A tyrosine on a helix near the start of the chain is the landmark of this site on the DUF2913 family protein from Citrobacter. Around it lie two phenylalanines, a glycine-rich loop and a stretch of largely hydrophobic strands. The binder is a nanobody, numbered sequentially along its chain. All structures and changes in binding described here come from computation, with nothing measured at the bench.

Target sequence: MTMQNDYFKFTHTIEILRNNGWQNFLLTPEKWRNLHDKIKVRKGNFIFMDDTRLQECFGAQGEIVKPFCIRVYGDVEFAKLTFIKHHLPVEFVKDISNEFHHFQFLTDK

Starting nanobody: DVQLVESGGGLVQPGGSLRLSCAASESIYSSNIMAWYRQGPGEQRELVAVIFSGDNIQYADSVKGRFTISRDNAKNMVYLLMSNLRPEDTAVYYCNRNVFAPWGQGTQVTVSS

Predicted starting complex, target first:
Amino acid sequence: MTMQNDYFKFTHTIEILRNNGWQNFLLTPEKWRNLHDKIKVRKGNFIFMDDTRLQECFGAQGEIVKPFCIRVYGDVEFAKLTFIKHHLPVEFVKDISNEFHHFQFLTDK
Amino acid sequence: DVQLVESGGGLVQPGGSLRLSCAASESIYSSNIMAWYRQGPGEQRELVAVIFSGDNIQYADSVKGRFTISRDNAKNMVYLLMSNLRPEDTAVYYCNRNVFAPWGQGTQVTVSS
């Protein structure tokens, strides 16, 4: 088994999605808070991430030390399966008020 | 957006050494995660080395003992010292901040006899 921590698993999964046509956006805190107000994306597969939050959430050993969320639009089932395949501690929540699914990453237990 | 510019690549013989540099357009803080990735011909981009907050360093198994990542936050620079290079290290090398700042152009490393 290849030794991998949560940081390695997360970045690897994001790269798999990119190779399958996904675009990811690393947003400033302001853009992250305002994302709902801008979105009517008709086509495409997108992941939005909070720049500041992500840097806080990985500890010195690459483990998730604080929960965080990414927002996912598009072929959400493909993204879900990809994260599950790589054994990250993730839960999936549909945001009823918009088109996003929230992937909520939990701390390791 | 932070801009990251990689340099220092080139053609080198097996067993040789190279030092890659990554210049950031914005300040780099000790709380930032800094990393080097590489993408070989026809391959997926892979993580090579990472410095987490608090300067804890980890390497991919394929480069342990041969590569050294370091940073100089006062100069907004990150480095990758590569030693004992092998043909399979041939790739475009990229640096990145945190998880995924926008990728730069990378720097080509070619190891060939």

That tyrosine is the target's Tyr7, and in the starting model the nanobody surrounds it with Ile33 from CDR1, Leu47 from the framework, and Val50 and Phe52 from CDR2. CDR3 lies against the target's helices, while framework Arg45 forms a salt bridge with target Glu15. Each variant is made from the best design so far, called the parent, and compared with it.

## Variant 1: N56F

Asn56 in CDR2 rests against Ala60 in the target's glycine-rich loop. Replacing it with phenylalanine is expected to reduce affinity. The model cannot place this variant reliably, so its contacts are unknown, though a large ring may be awkward beside so small a partner.

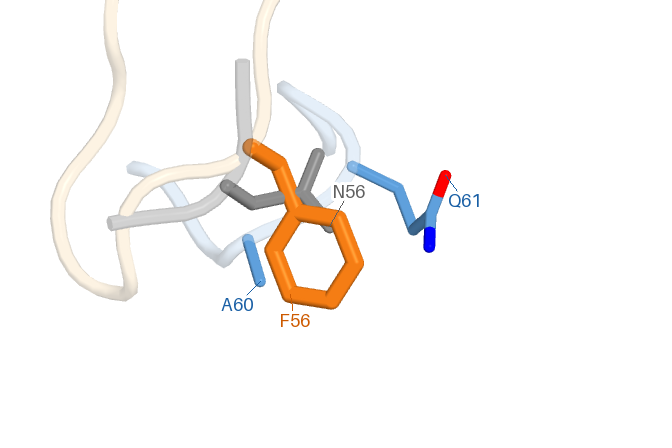
N56F beside target Ala60 and Gln61, with the old side chain in gray, the new one in orange and target residues in blue. Dashes in these pictures mark polar contacts in a single prediction; the text follows the consensus of the predictions, so the two can differ.

## Variant 2: Q58H and V99Q

Gln58 in CDR2 hydrogen-bonds to target Asn5 and the backbone of Gln61, while Val99 in CDR3 lies against target Phe10 and Leu54. With histidine and glutamine in their places, the design is inferior by the score, and its binding position is uncertain. Histidine may not reproduce those bonds, or a polar amide may sit poorly among greasy neighbours.

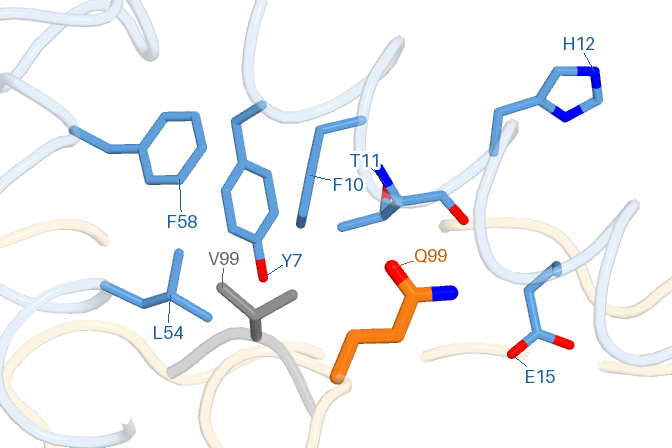
V99Q, overlaid on the parent's pose, near target Tyr7, Phe10, Thr11 and Leu54.

## Variant 3: N56Y

The asparagine touching target Ala60 now becomes tyrosine. The modelled interaction gets weaker, again without a dependable pose. Both aromatics fare alike here, suggesting that bulk is the trouble and a hydroxyl does not make up for it.

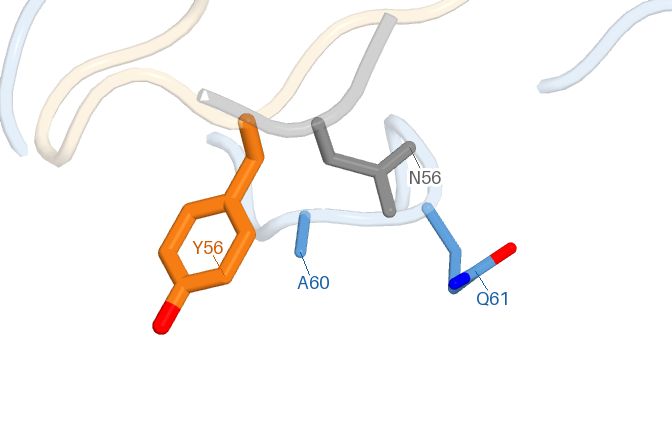
N56Y next to target Ala60 and Gln61.

## Variant 4: V99M

Methionine replaces Val99, the CDR3 neighbour of target Phe10 and Leu54. This mutation is expected to enhance affinity, and the variant becomes the parent. Met99 lies along target Tyr7, Phe10 and Thr11, although the binder's Asn98 loses its backbone hydrogen bond to Tyr7. A longer, flexible, nonpolar side chain probably moulds well to this face of the helix.

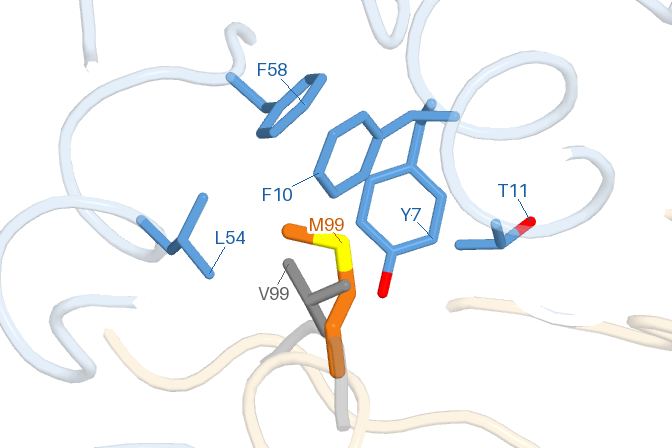
V99M among target Tyr7, Phe10, Thr11, Leu54 and Phe58.

## Variant 5: N32D and F52L

Asn32 in CDR1 hydrogen-bonds to target Gln55, and Phe52 in CDR2 contacts target Tyr7 and Gly62. After both mutations the score is essentially unchanged, so the parent stays. Asp32 keeps the bond, and Leu52 still meets Tyr7 but no longer Gly62. Elsewhere, the binder's Tyr37 and Leu47 pick up target Thr11 as Met99 lets it go, so gains and losses may simply cancel.

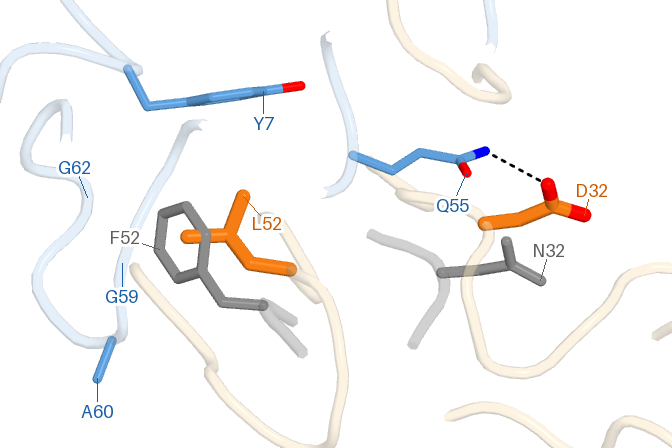
F52L and N32D with target Tyr7, Gln55, Ala60 and Gly62.

## Variant 6: S31K and R97H

Ser31 in CDR1 only grazes target Gln55. Arg97 in CDR3, which began in a salt bridge with target Asp51, hardly reaches it in the current parent. Together, lysine and histidine strengthen the modelled interaction, and both are carried forward.

Lys31 remains marginal, but the backbones of the binder's His97, Asn32 and Ile33 all gain hydrogen bonds to Gln55. Removing a long, underused arginine may let the loops settle around that glutamine, though neither mutation can be credited separately.

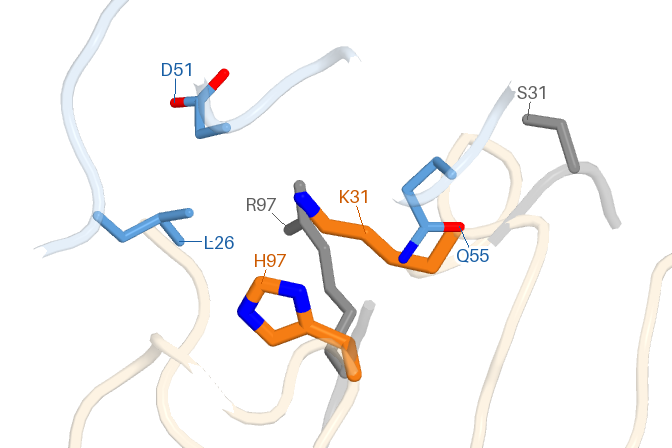
R97H and S31K near target Leu26, Asp51 and Gln55.

## Variant 7: F52N and Y59F

In this parent, Phe52 covers target Tyr7, Ala60 and Gly62, while Tyr59, also in CDR2, brushes target Gln4 and Phe8. The double mutant is far inferior by the score. Phe59 makes a backbone hydrogen bond to Gln4, but Asn52 merely skims target Gly59, and CDR1 loses both backbone bonds to target Gln55. Stripping the hydrophobic cover from Tyr7 is a plausible cause, although this pair does not isolate it.

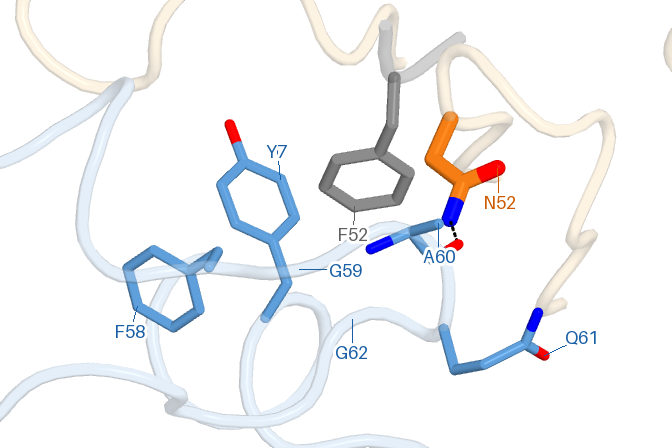
F52N facing target Tyr7 and the loop from Phe58 to Gly62.

## Variant 8: G54R

Gly54 in CDR2 has no lasting contact with the target. Arginine here is expected to reduce affinity sharply, and no trustworthy complex emerges. Contacts offer no explanation, but glycine allows backbone angles that other residues resist, and the loop may benefit from that freedom.

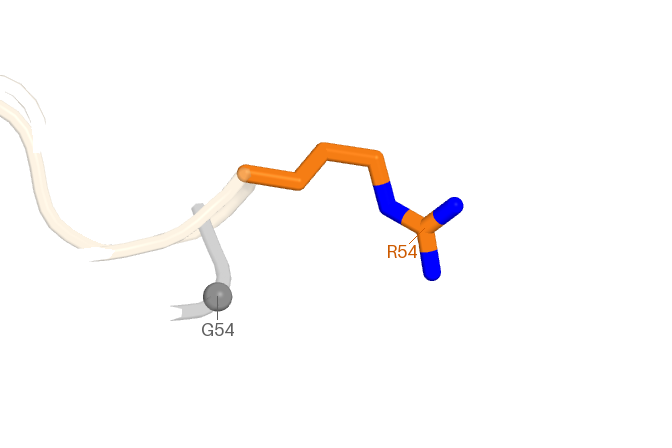
G54R, overlaid on the parent's pose, with no target residue near enough to draw.

## Variant 9: F52L and F100N

Leucine replaces Phe52 over target Tyr7, Ala60 and Gly62, and asparagine replaces Phe100 in CDR3. That second ring, initially against the helix, now occupies a pocket formed by target Phe10, Ile14, Asn24, Phe25, Leu26, Ile47 and Met49. The modelled interaction gets much weaker and the pose is unresolved. Leu52 was tolerated in variant 5, so suspicion falls on Asn100, a small polar residue in a mostly oily cavity.

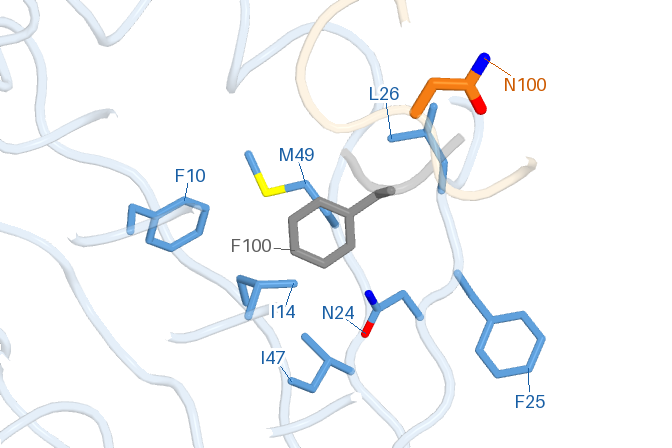
F100N, overlaid on the parent's pose, among target Phe10, Ile14, Leu26, Ile47 and Met49.

## Variant 10: F52I and H97T

Isoleucine takes over from Phe52 beside target Tyr7, Ala60 and Gly62, and threonine from His97, whose backbone bonds to target Gln55. By the score, the result is greatly inferior, and the model finds no convincing arrangement. Both newcomers branch close to the backbone and could disturb their loops, but either might be responsible.

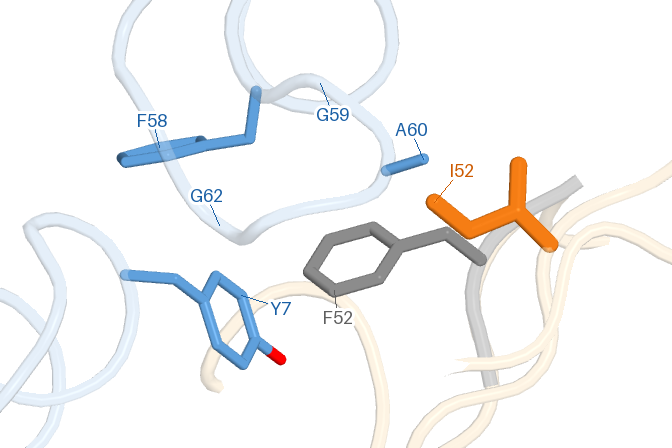
F52I beside target Tyr7, Phe58, Ala60 and Gly62.

## Variant 11: F52M and F100N

This time methionine replaces the ring against target Tyr7, while asparagine again replaces the pocket-filling Phe100. A large drop in affinity is expected, with no reliable placement on the target. Two different hydrophobic residues at binder position 52 give the same result alongside Asn100, which fits the idea that the pocket needs filling.

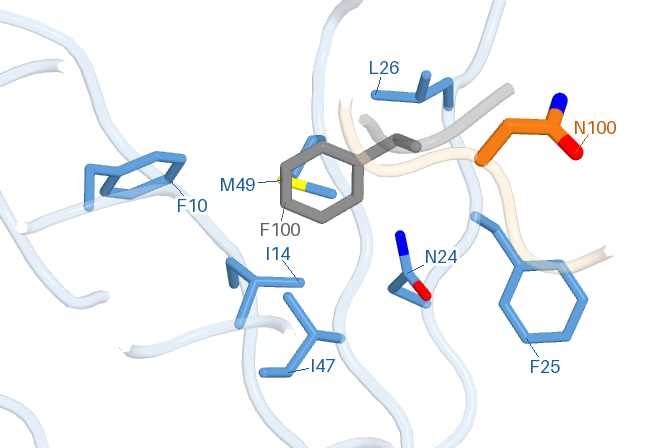
F100N with target Phe10, Ile14, Phe25, Leu26, Ile47 and Met49.

## Variant 12: Y59N and M99V

Tyr59, in light contact with target Gln4 and Phe8, becomes asparagine. Met99, which spans target Tyr7, Phe10, Thr11 and Ile14, returns to valine. This pair is superior by the score and gives the new parent.

Asn59 forms a backbone hydrogen bond to target Gln4, and framework Gln44 gains a hydrogen bond to target Asn19. Val99 touches target Thr11, Ile14 and Glu15, different partners from those it had at the start. The preferred side chain may therefore depend on how CDR3 sits, or Y59N may outweigh a cost of losing methionine.

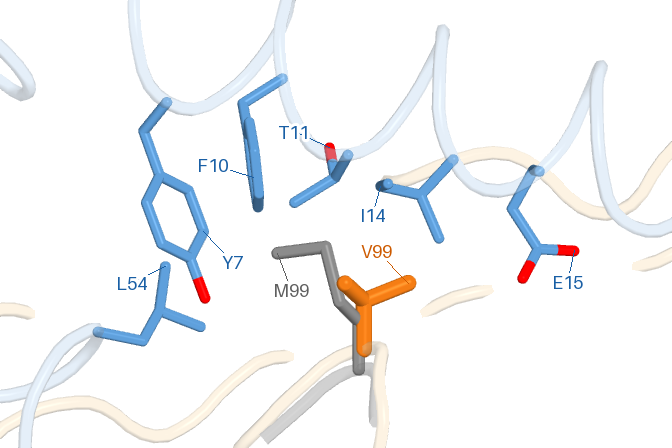
M99V near target Tyr7, Phe10, Thr11, Ile14 and Glu15.

## Variant 13: N98Y

Asn98 in CDR3 nestles against target Leu26 and Leu54. With tyrosine there, the modelled interaction weakens greatly. The ring keeps both leucines and also reaches target Gln55, but the binder's Lys31 and Ile33 no longer pack against that glutamine. The extra bulk seems to displace CDR1, so a new contact can cost more than it brings.

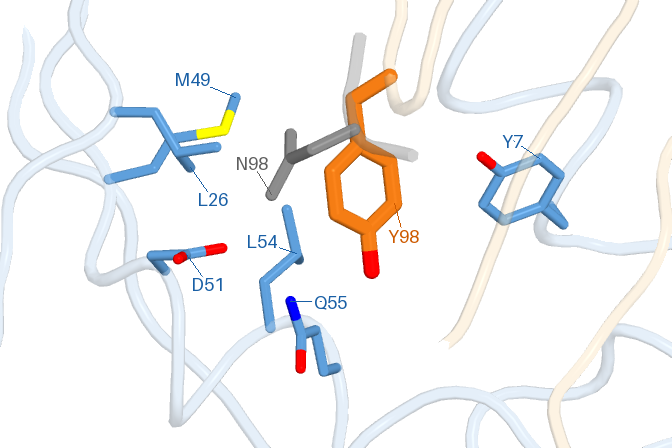
N98Y among target Leu26, Met49, Asp51, Leu54 and Gln55.

## Variant 14: I33W

Ile33 in CDR1 touches target Tyr7 and Gln55, and bonds to the latter through its backbone. Tryptophan is expected to reduce affinity substantially. Trp33 meets target Tyr7 and Leu54, but the backbone bonds from binder positions 32, 33 and 97 to Gln55 all disappear. The large indole probably wedges the surfaces apart.

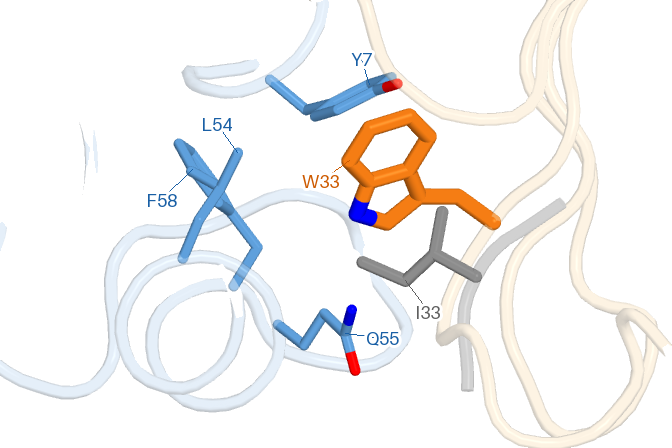
I33W with target Tyr7, Leu54, Gln55 and Phe58.

## Variant 15: G54R and Q58N

Arginine again replaces Gly54, which has no regular partner. Asparagine shortens Gln58, which bonds to target Asn5 and leans on Phe8. The variant is inferior by the score. Asn58 retains both contacts, and Arg54 just skims target Ala60, so the contacts say little about why. A cost from losing glycine would fit variant 8, though here the penalty is smaller and a pose survives.

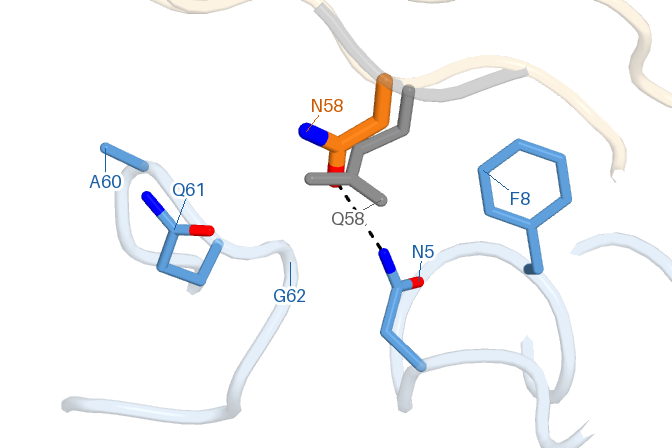
Q58N near target Asn5, Phe8, Ala60 and Gln61.

## Variant 16: H97S and F100Y

Serine replaces His97, a backbone partner of target Gln55, and tyrosine adds a hydroxyl to Phe100 in the hydrophobic pocket. The modelled interaction becomes far weaker. Ser97 has no consistent contact, and Tyr100 keeps only target Asn24. The pocket may be unable to accommodate a hydroxyl, but the loss at Gln55 could matter as well.

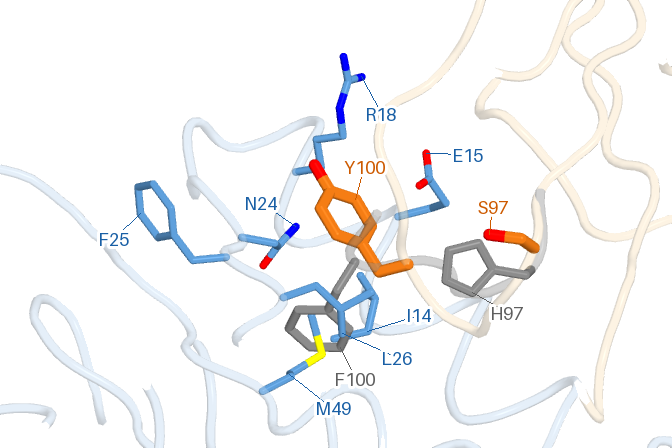
F100Y and H97S with target Ile14, Asn24, Phe25, Leu26 and Met49.

## Variant 17: S53T and A101V

Ser53 in CDR2 and Ala101 in CDR3 sit at the fringe, just reaching target Ala60 and Leu26 respectively. Enlarging both is expected to reduce affinity. Thr53 drifts out of contact and Val101 stays marginal, while the binder's Asn32 and Phe52 gain contacts with the target's glycine-rich loop. These shifts do not account for the decline.

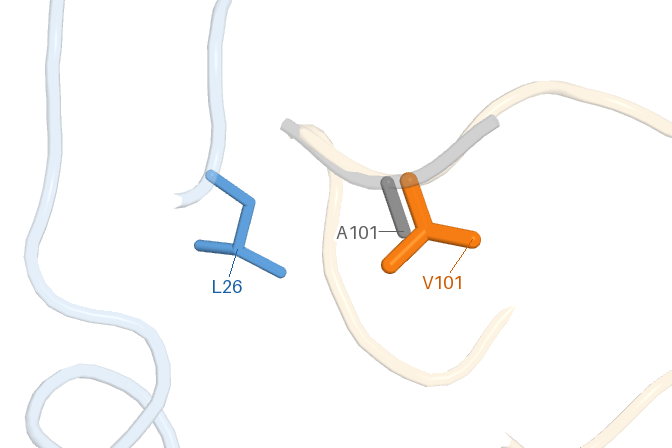
A101V beside target Leu26.

## Variant 18: V50L

Val50 in CDR2 sits against target Tyr7 and Phe8. Leucine, just one carbon larger, is much inferior by the score. It touches the same rings, but the binder's Leu47 loses Tyr7, and Gln44 loses its contact with target Ile16 and its bond to Asn19. The space seems tight enough that extra volume pushes the framework off the helix.

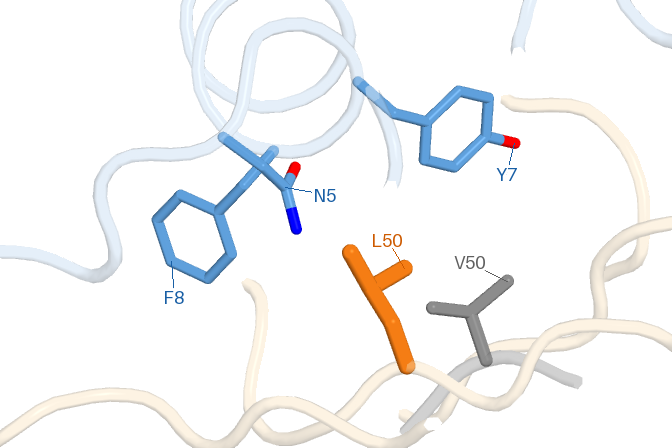
V50L against target Asn5, Tyr7 and Phe8.

## Variant 19: I33P and V50N

Proline replaces Ile33, the neighbour of target Tyr7 and Gln55, and asparagine replaces Val50 beside target Tyr7 and Phe8. The modelled interaction is drastically weaker, with no credible pose. Proline restricts the backbone and cannot donate a hydrogen bond, while asparagine puts an amide against aromatic rings. Either could be to blame.

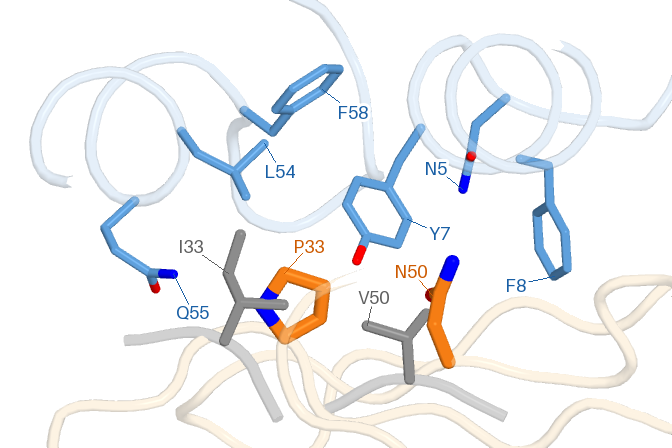
I33P and V50N around target Tyr7, Phe8, Leu54 and Gln55.

## What the target wants

The best design is variant 12, which differs from the start by S31K, Y59N and R97H. It is far superior to the starting nanobody by the score, and its interface is predicted with confidence.

Final nanobody: DVQLVESGGGLVQPGGSLRLSCAASESIYSKNIMAWYRQGPGEQRELVAVIFSGDNIQNADSVKGRFTISRDNAKNMVYLLMSNLRPEDTAVYYCNHNVFAPWGQGTQVTVSS

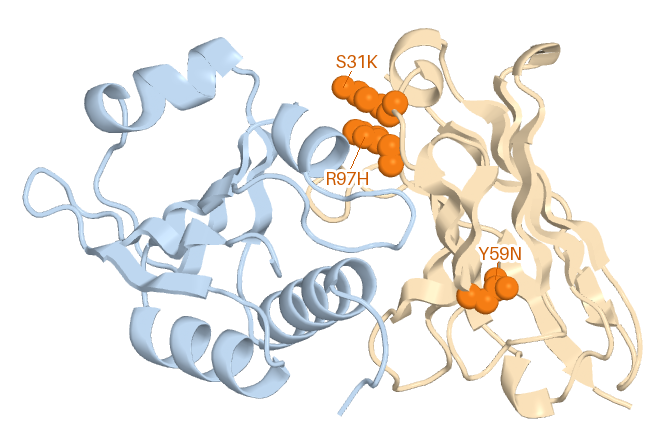
The whole final complex, with the target in pale blue, the binder in pale orange and side chains that differ from the start as orange spheres.

The predictions favor a closely fitted hydrophobic surface around target Tyr7 and Phe8, supplied by the binder's Ile33, Leu47, Val50 and Phe52. Positions 33 and 50 appear to need compact nonpolar side chains, while 52 tolerated leucine in one pairing. In CDR3, they favor phenylalanine at 100 for the pocket lined by target Phe10, Ile14, Leu26, Ile47 and Met49, with valine or methionine at 99 along the helix.

On the polar side, the favored designs hold target Gln55 through the backbones of binder residues 32, 33 and 97, with histidine at 97 and a modest asparagine at 98. At the edges, the binder's Gln58 and Asn59 bond to target Asn5 and Gln4, while framework Gln44 and Arg45 engage target Asn19 and Glu15.

The predictions argue against added bulk at binder positions 33, 50 and 98, aromatics at 56 and arginine in place of Gly54. Polar groups at 100 also look unfavorable, though they were tried only in pairs. Above all, the models favor side chains that fill the available space while leaving the backbone bonds to target Gln55 intact.